User: The target is a YbaB/EbfC family DNA-binding protein from Actinomadura.

Target sequence: MTGPEFDLEKILRASERQVANAEEMKSRTADLLGHAESDDGRIKVEWGPFGELSKLQIDPRALRDGSEKLAETIVEVAREAKQDLQRQLDDLTSEVFGPDGNPADLQPDPAELKETIAGIQDLFTGGLRDATKVFDQMRKNFER

Starting binder: SEREEELRKILDVKEKVLNNAKYVERVFISPEGSPLLKKVGRFVVSTLKKLIAILEKRYEEVAS

This is the structural model for those sequences.
């Protein structure tokens, strides 16, 4: 589609595509897990989609290194599992939303979220009122 | 008139985009949604907000 001046159908299709992309993300992230292992495979960690440590497996041989080394290894492997989850999320976002998607926008600070919600409320209030007035006037003019 | 018909078409699309934004807010940004779904919802709502702004600018152009 080259050179559309103003194309209402393209805008509507873009809106519908964004909803469909969101639904695909919901479906494909439901069971996503980050995973990592220590170099010797004795410590295995999974990181869940709600930001939780969902699995920790410790080979009994890892206990031989003492508690300080074990704790250090667990913390490092857990960090790596979280990074793996984030990498998978970034990859999935790019796949679903395409190269024009911006994965950084998926992690806005709380102030941005508050402003986005307020902006939607304003659009609902203004847009709904305007649409009602215009449609009521057109109906009155055409029905009489 | 052609002007009134175009204004009606713009408002029709705006209402549909607003309904999509309302749906995404309800399903993805609700207080009990997962952090992952909230991030997706915020991204989509931001995009829909930009589309709505484009429609409003066009509405003003046709109306003036």

Model: The structures and all effects on binding described here come from computation, with no experimental measurement behind them.

User: In the first round, what does V40L/V45H/L51W do to the binder?

Model: It is predicted to be harmless but no gain, so the starting design remains the running best. In the binder's second helix, the bulky W51 gives up target I11 and reaches Q18 and L106, while L40 trades target A22 for I120. H45 makes no lasting contact. The binder moves and its L36 and T47 lose their partners, so gains and losses may cancel.

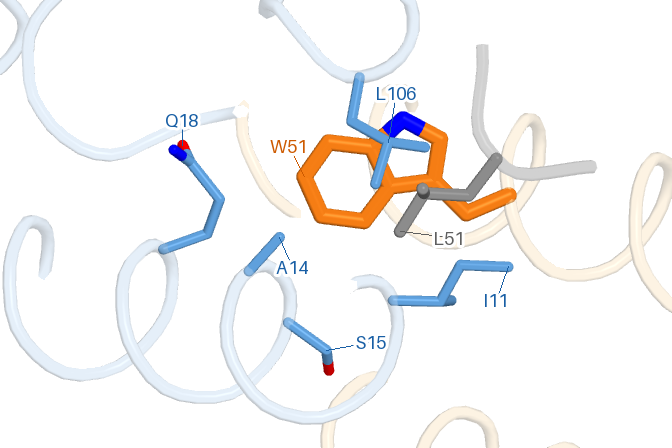
L51W beside target I11, A14, S15, Q18 and L106, with the old side chain gray, the new one orange and target residues blue. Only one of the repeated predictions is pictured each time, with dashes for its possible hydrogen bonds; the text goes by what most predictions agree on, which may be fewer bonds.

User: What about K22D/E25V, in the first helix?

Model: The predicted effect is neutral. Binder K22 lies against target F124 and E25 only grazes target I117. Neither replacement keeps hold of the target, suggesting that these contacts contribute little.

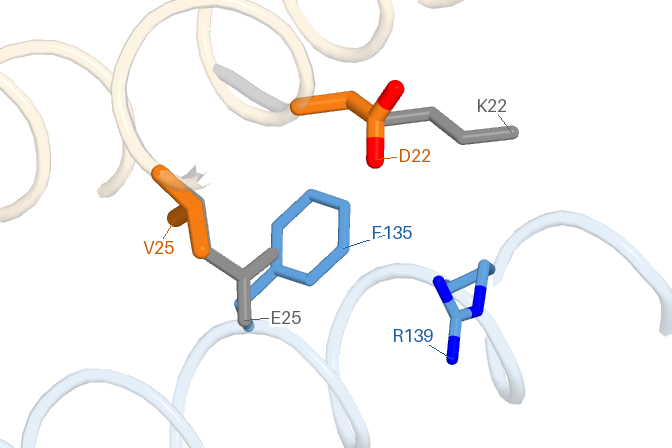
K22D/E25V near target F135 and R139, with the old binder overlaid on the new pose.

User: And V17I/A21I/L48N?

Model: This too is predicted to be harmless. Binder I17 meets target S15 as valine does, and I21 stays clear of the target. N48 adds a hydrogen bond to that same serine, perhaps compensating for the loss of leucine's hydrophobic surface.

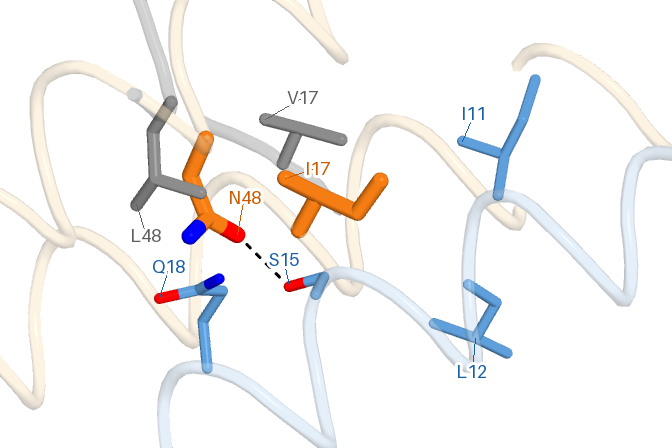
L48N and V17I with target I11, L12, S15 and Q18.

User: How does V17Y/L18Y/R42L fare?

Model: It is predicted to be very harmful. Binder Y17 hydrogen-bonds to the backbone of target I11, and Y18 to that of target L123 and G127. Meanwhile L42 keeps target L113 but loses P108, and binder V13 comes away from target L8. Adjacent aromatic rings may crowd the first helix despite their new bonds, though no single replacement can be blamed.

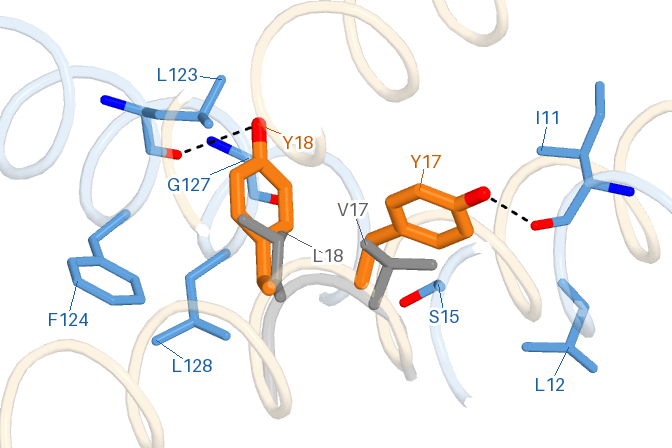
L18Y and V17Y among target I11, L12, S15, L123, F124 and G127.

User: What happens with V40I/R58E/Y59D?

Model: Predicted binding hardly changes. Binder I40 preserves valine's hydrophobic fit against target A22 and M25. As the binder resettles, position 58 moves from target F6 to F124, and position 59 is uninvolved before and after.

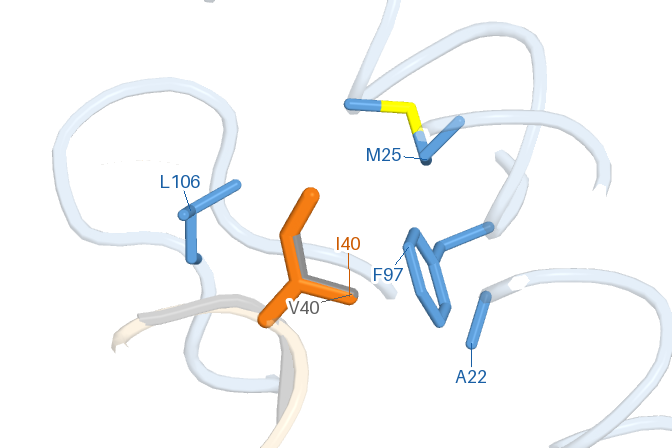
V40I with target A22, M25, F97 and L106, the old binder superimposed on the new pose.

User: Does N20Q/R42M make a difference?

Model: The pair is predicted to be harmless, without improving anything. Binder Q20 retains asparagine's hydrogen bond to target S15 and its contact with V19, so either amide seems to fit. M42 stays on target L113 and exchanges P108 for I117.

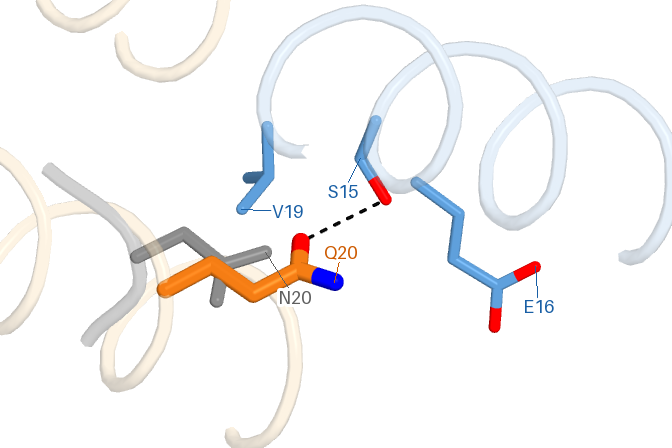
N20Q next to target S15, E16 and V19.

User: What does V13W/V24W/K39L do?

Model: The prediction is that it is severely harmful. In the running best, binder V13 rests on target L8, V24 brushes target V19, and K39 skims target L106 and Q107. The variant cannot be placed reliably, so its contacts are unknown. Tryptophan may be too large where valine sits, but that is an inference.

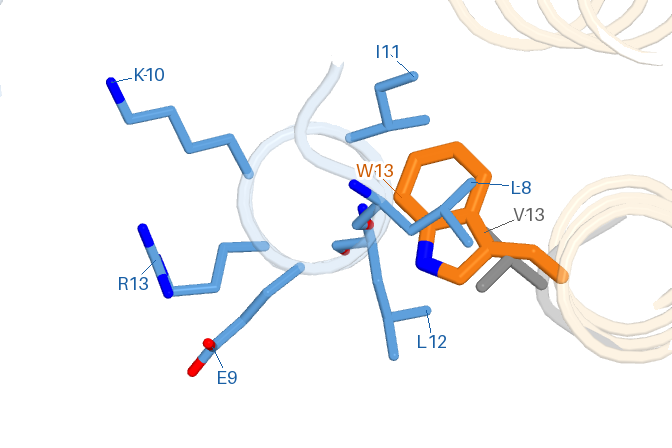
V13W near target L8, I11 and L12, with the variant overlaid on the earlier design's pose.

User: And K14F/V44G/L51I?

Model: Together they are predicted to be neutral. Binder K14 has no stable partner, whereas F14 reaches the hydrophobic target residues F135 and M138. Binder L7 and R8 also gain target F142. However, G44 loses target F97 and most of its contact with Q18, and I51 leaves target I11, A14 and S15 for L106. Gains on the first helix may offset losses on the second.

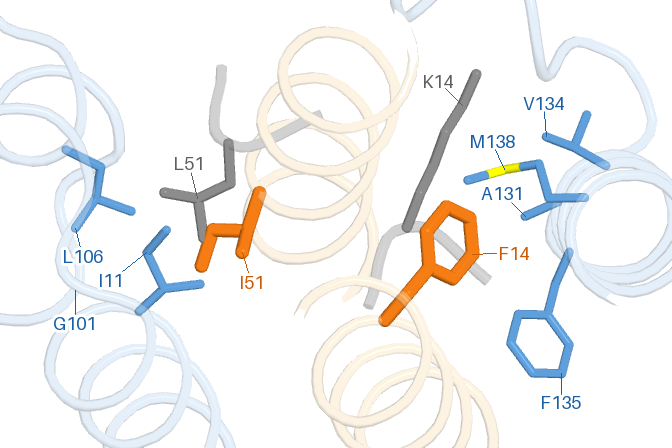
L51I and K14F with target I11, L106, V134, F135 and M138.

User: How about Y23D/R42M?

Model: This round is predicted to be harmless. Binder Y23 lies against target V19 and hydrogen-bonds to target E23, and aspartate does neither. M42 retains only target L113. In the altered pose, binder I29 finds target I117 and binder L36 trades target P49 for T29, which may make up the difference.

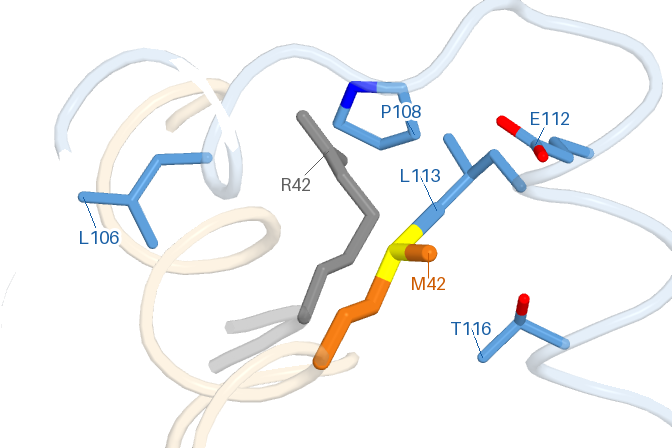
R42M beside target L106, P108, L113 and T116.

User: What comes of A21W/R42M/F43N?

Model: Binding is predicted to stay about level. Binder F43 covers target F97, D105 and L106, but the smaller, polar N43 keeps only L106. Neither W21 nor M42 engages the target. The contacts do not explain why these losses cost so little.

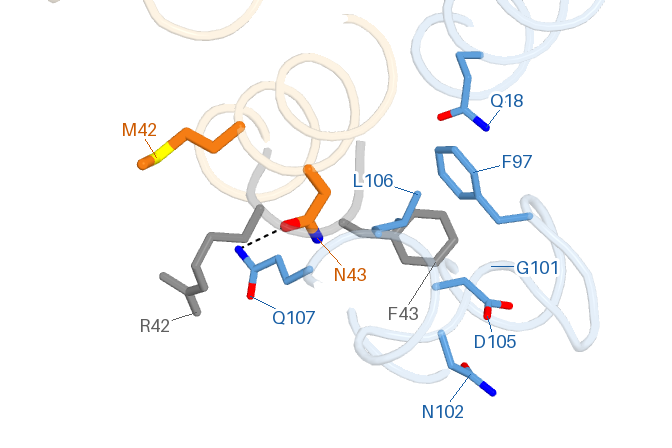
F43N and R42M near target Q18, F97, D105 and L106.

User: What is the effect of L11G/I54M/R58K?

Model: It is predicted to be harmless. Glycine removes binder L11's contact with target F135, and M54 only grazes target F6, where isoleucine sits firmly. K58 still lies along that ring, as arginine does. The lost hydrophobic contacts appear dispensable in this design.

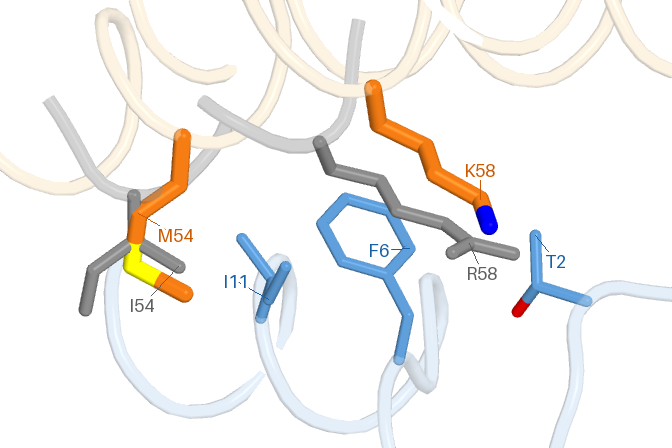
I54M and R58K with target T2, F6 and I11.

User: And V24I/R58E?

Model: No real change is predicted. The slightly larger binder I24 makes fuller contact with target V19, while E58 lets go of target F6. Position 24 seems to have room for a modest increase in size.

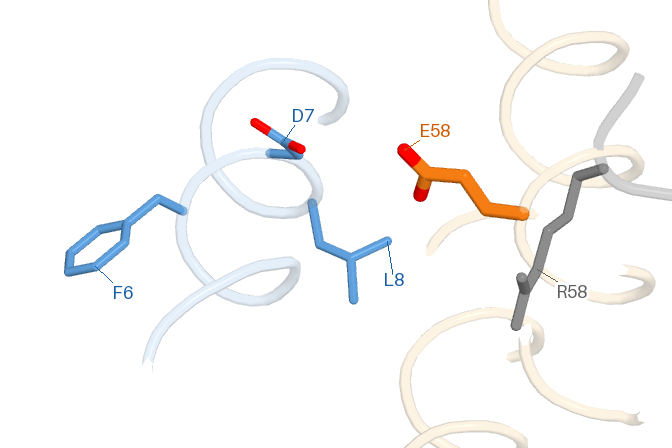
R58E near target F6, D7 and L8.

User: How does A21V/K49R turn out?

Model: The predicted result is neutral again. Binder position 21 loses a faint contact with target I120, and position 49 stays positively charged and off the target. Elsewhere, binder E6 gains target P4, while binder L36 and R58 lose target P49 and F6.

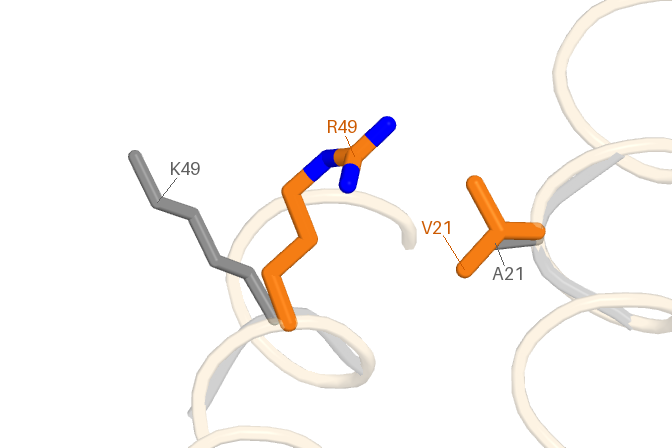
K49R and A21V, with the old binder overlaid on the new pose and no target residue near enough to draw.

User: What about F28M/L51I?

Model: These replacements are predicted to be harmless, with no benefit. Binder M28 keeps target A22 and K26 but loses E23, and I51 keeps target A14 and S15 but loses I11. Both remain hydrophobic, which probably preserves enough of the original fit.

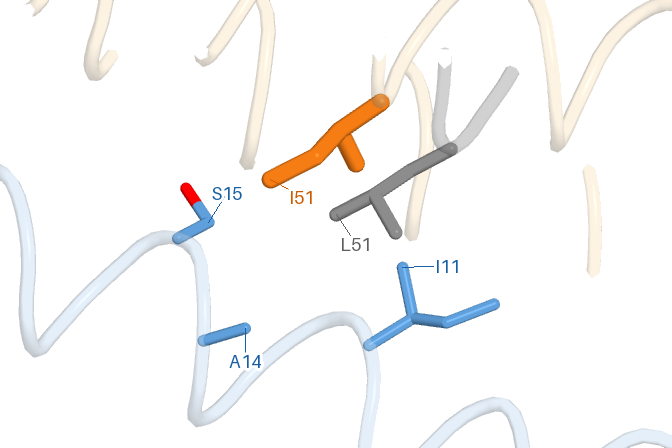
L51I against target I11, A14 and S15.

User: What does E4D/I29D/L55Y do?

Model: It is predicted to be harmful. Binder L55 touches target I11, but Y55 finds no partner, and binder R58 slips off target F6. D29 loses a slight contact with target L113, and position 4 remains away from the target. Binder K9 gains a salt bridge to target E5, apparently too little compensation. Looser packing at the end of the second helix may contribute, as may aspartate's poor fit to helices.

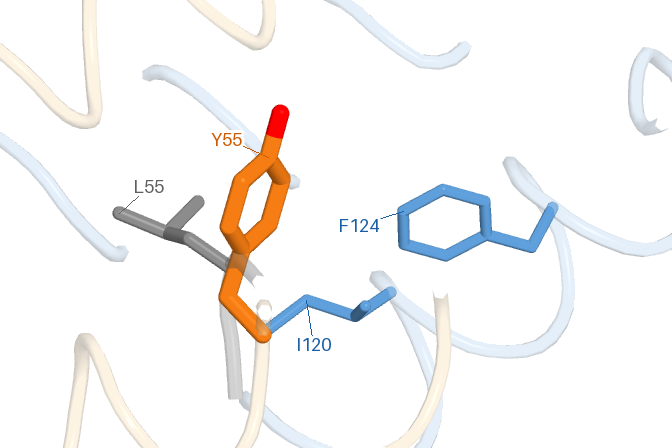
L55Y with target I120 and F124, the old binder superimposed on the new pose.

User: And L36Q/K49L/A53G?

Model: This is predicted to be helpful, and it becomes the running best. Binder L36, at the start of the second helix, touches target P49 and L89. Q36 keeps L89 and hydrogen-bonds to target T93, so its long side chain and polar tip plausibly suit this mixed surface. Binder L37 also gains target M25 as the binder repositions. Positions 49 and 53 make no steady contact before or after, but could act indirectly, so the credit belongs to the set.

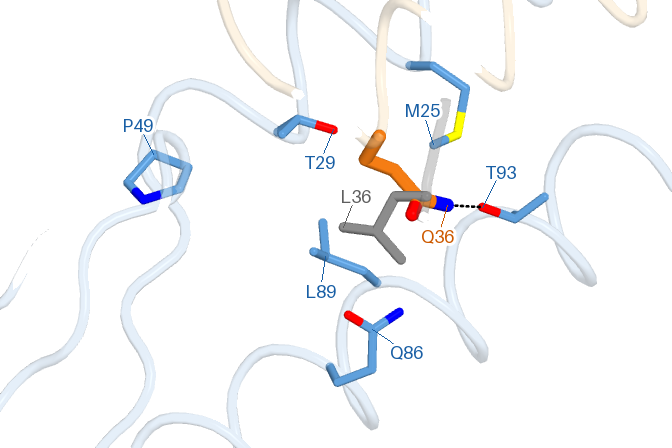
L36Q among target M25, T29, P49, L89 and T93.

User: On that design, what does F43Y/I54S do?

Model: It is predicted to be harmless but no better, so it is not carried forward. Binder Y43 keeps an aromatic ring against target F97 and adds L106, while the small S54 nearly loses target F6. Binder L18 picks up target A131, and the changes seem to balance.

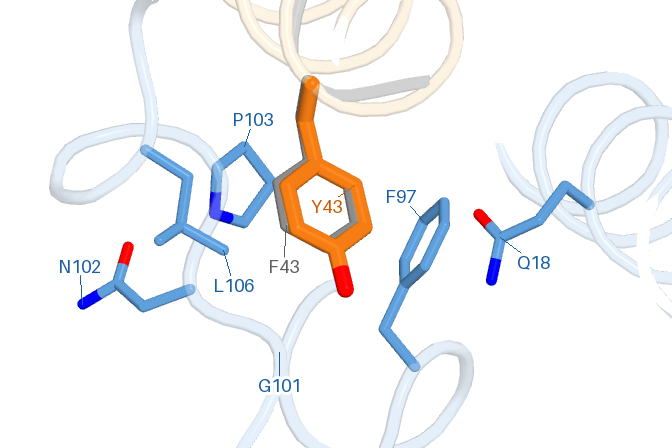
F43Y near target Q18, F97, P103 and L106, with the old binder overlaid on the new pose.

User: How does F28Y/V44A/L49K fare?

Model: The combination is predicted to be strongly harmful. Binder Y28 stays against target A22 and K26 and adds hydrogen bonds to the backbone of target A22 and E23. A44 loses target F97 and only brushes Q18. K49 restores the starting residue and, like the leucine, has no steady target partner. The hollow left at 44 may matter, but glycine there is tolerated in an earlier combination, so the contacts do not single out a cause.

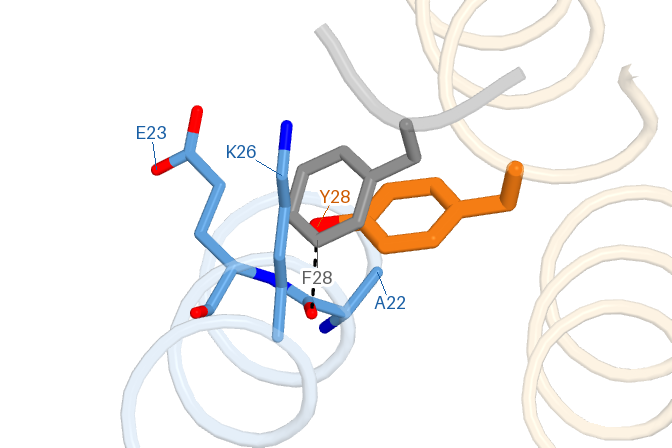
F28Y beside target A22, E23 and K26.

User: What happens with K14I/L37D?

Model: The pair is predicted to be helpful and becomes the running best. Binder I14 reaches target F135, which lysine does not, and the first helix settles with L7 and R8 on target F142 and L11 on target M138. Binder D37 gives up leucine's contact with target M25 but forms a salt bridge with target K26. Both replacements match their surroundings chemically, though their separate contributions are unknown.

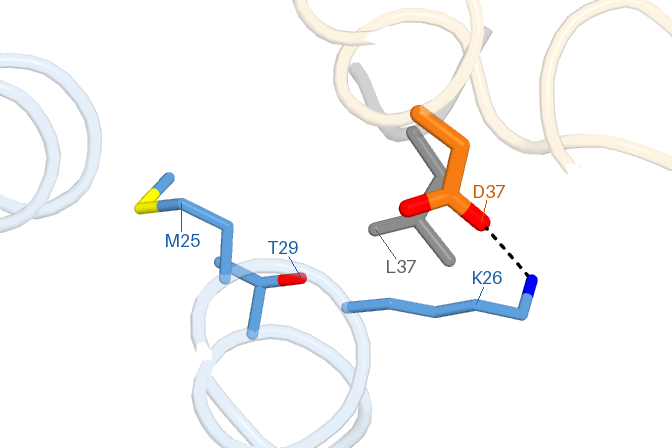
L37D with target M25, K26 and T29.

User: Which design is best overall?

Model: The one carrying K14I/L36Q/L37D/K49L/A53G. It is predicted to bind far better than the start, and its interface is modelled with confidence.

Final binder: SEREEELRKILDVIEKVLNNAKYVERVFISPEGSPQDKKVGRFVVSTLLKLIGILEKRYEEVAS

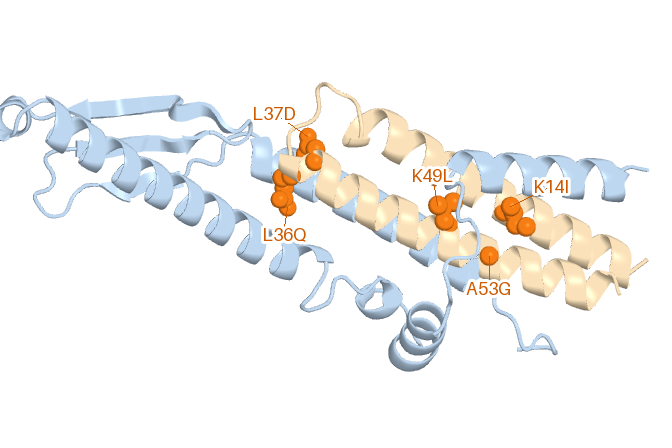
The final complex, with the target pale blue, the binder pale orange and side chains that differ from the start as orange spheres.

User: So what does this target want from a binder?

Model: The predictions favor broad hydrophobic contact from both helices, with a few well-matched polar groups. On the first helix, binder L7, L11, I14 and L18 cover the target patch around F135, M138 and F142. Binder I10 and V13 meet target L8, and F28 lies on target A22 and K26. On the second, binder V40, F43 and V44 gather around target F97, while L51, I54 and L55 cover target I11 and F6.

The favored polar groups are an amide at binder position 20 for target S15, glutamine at 36 for target T93 and aspartate at 37 for target K26. Binder positions 21, 42 and 58 accept varied side chains.

The predictions disfavor combinations that put large aromatics at binder positions 13 and 24 or at 17 and 18, as well as the sets containing L55Y or F28Y/V44A/L49K. Each warning applies to a group of replacements, since none is tested alone. Extra hydrogen bonds are also no guarantee, as they appear in variants with much weaker predicted binding.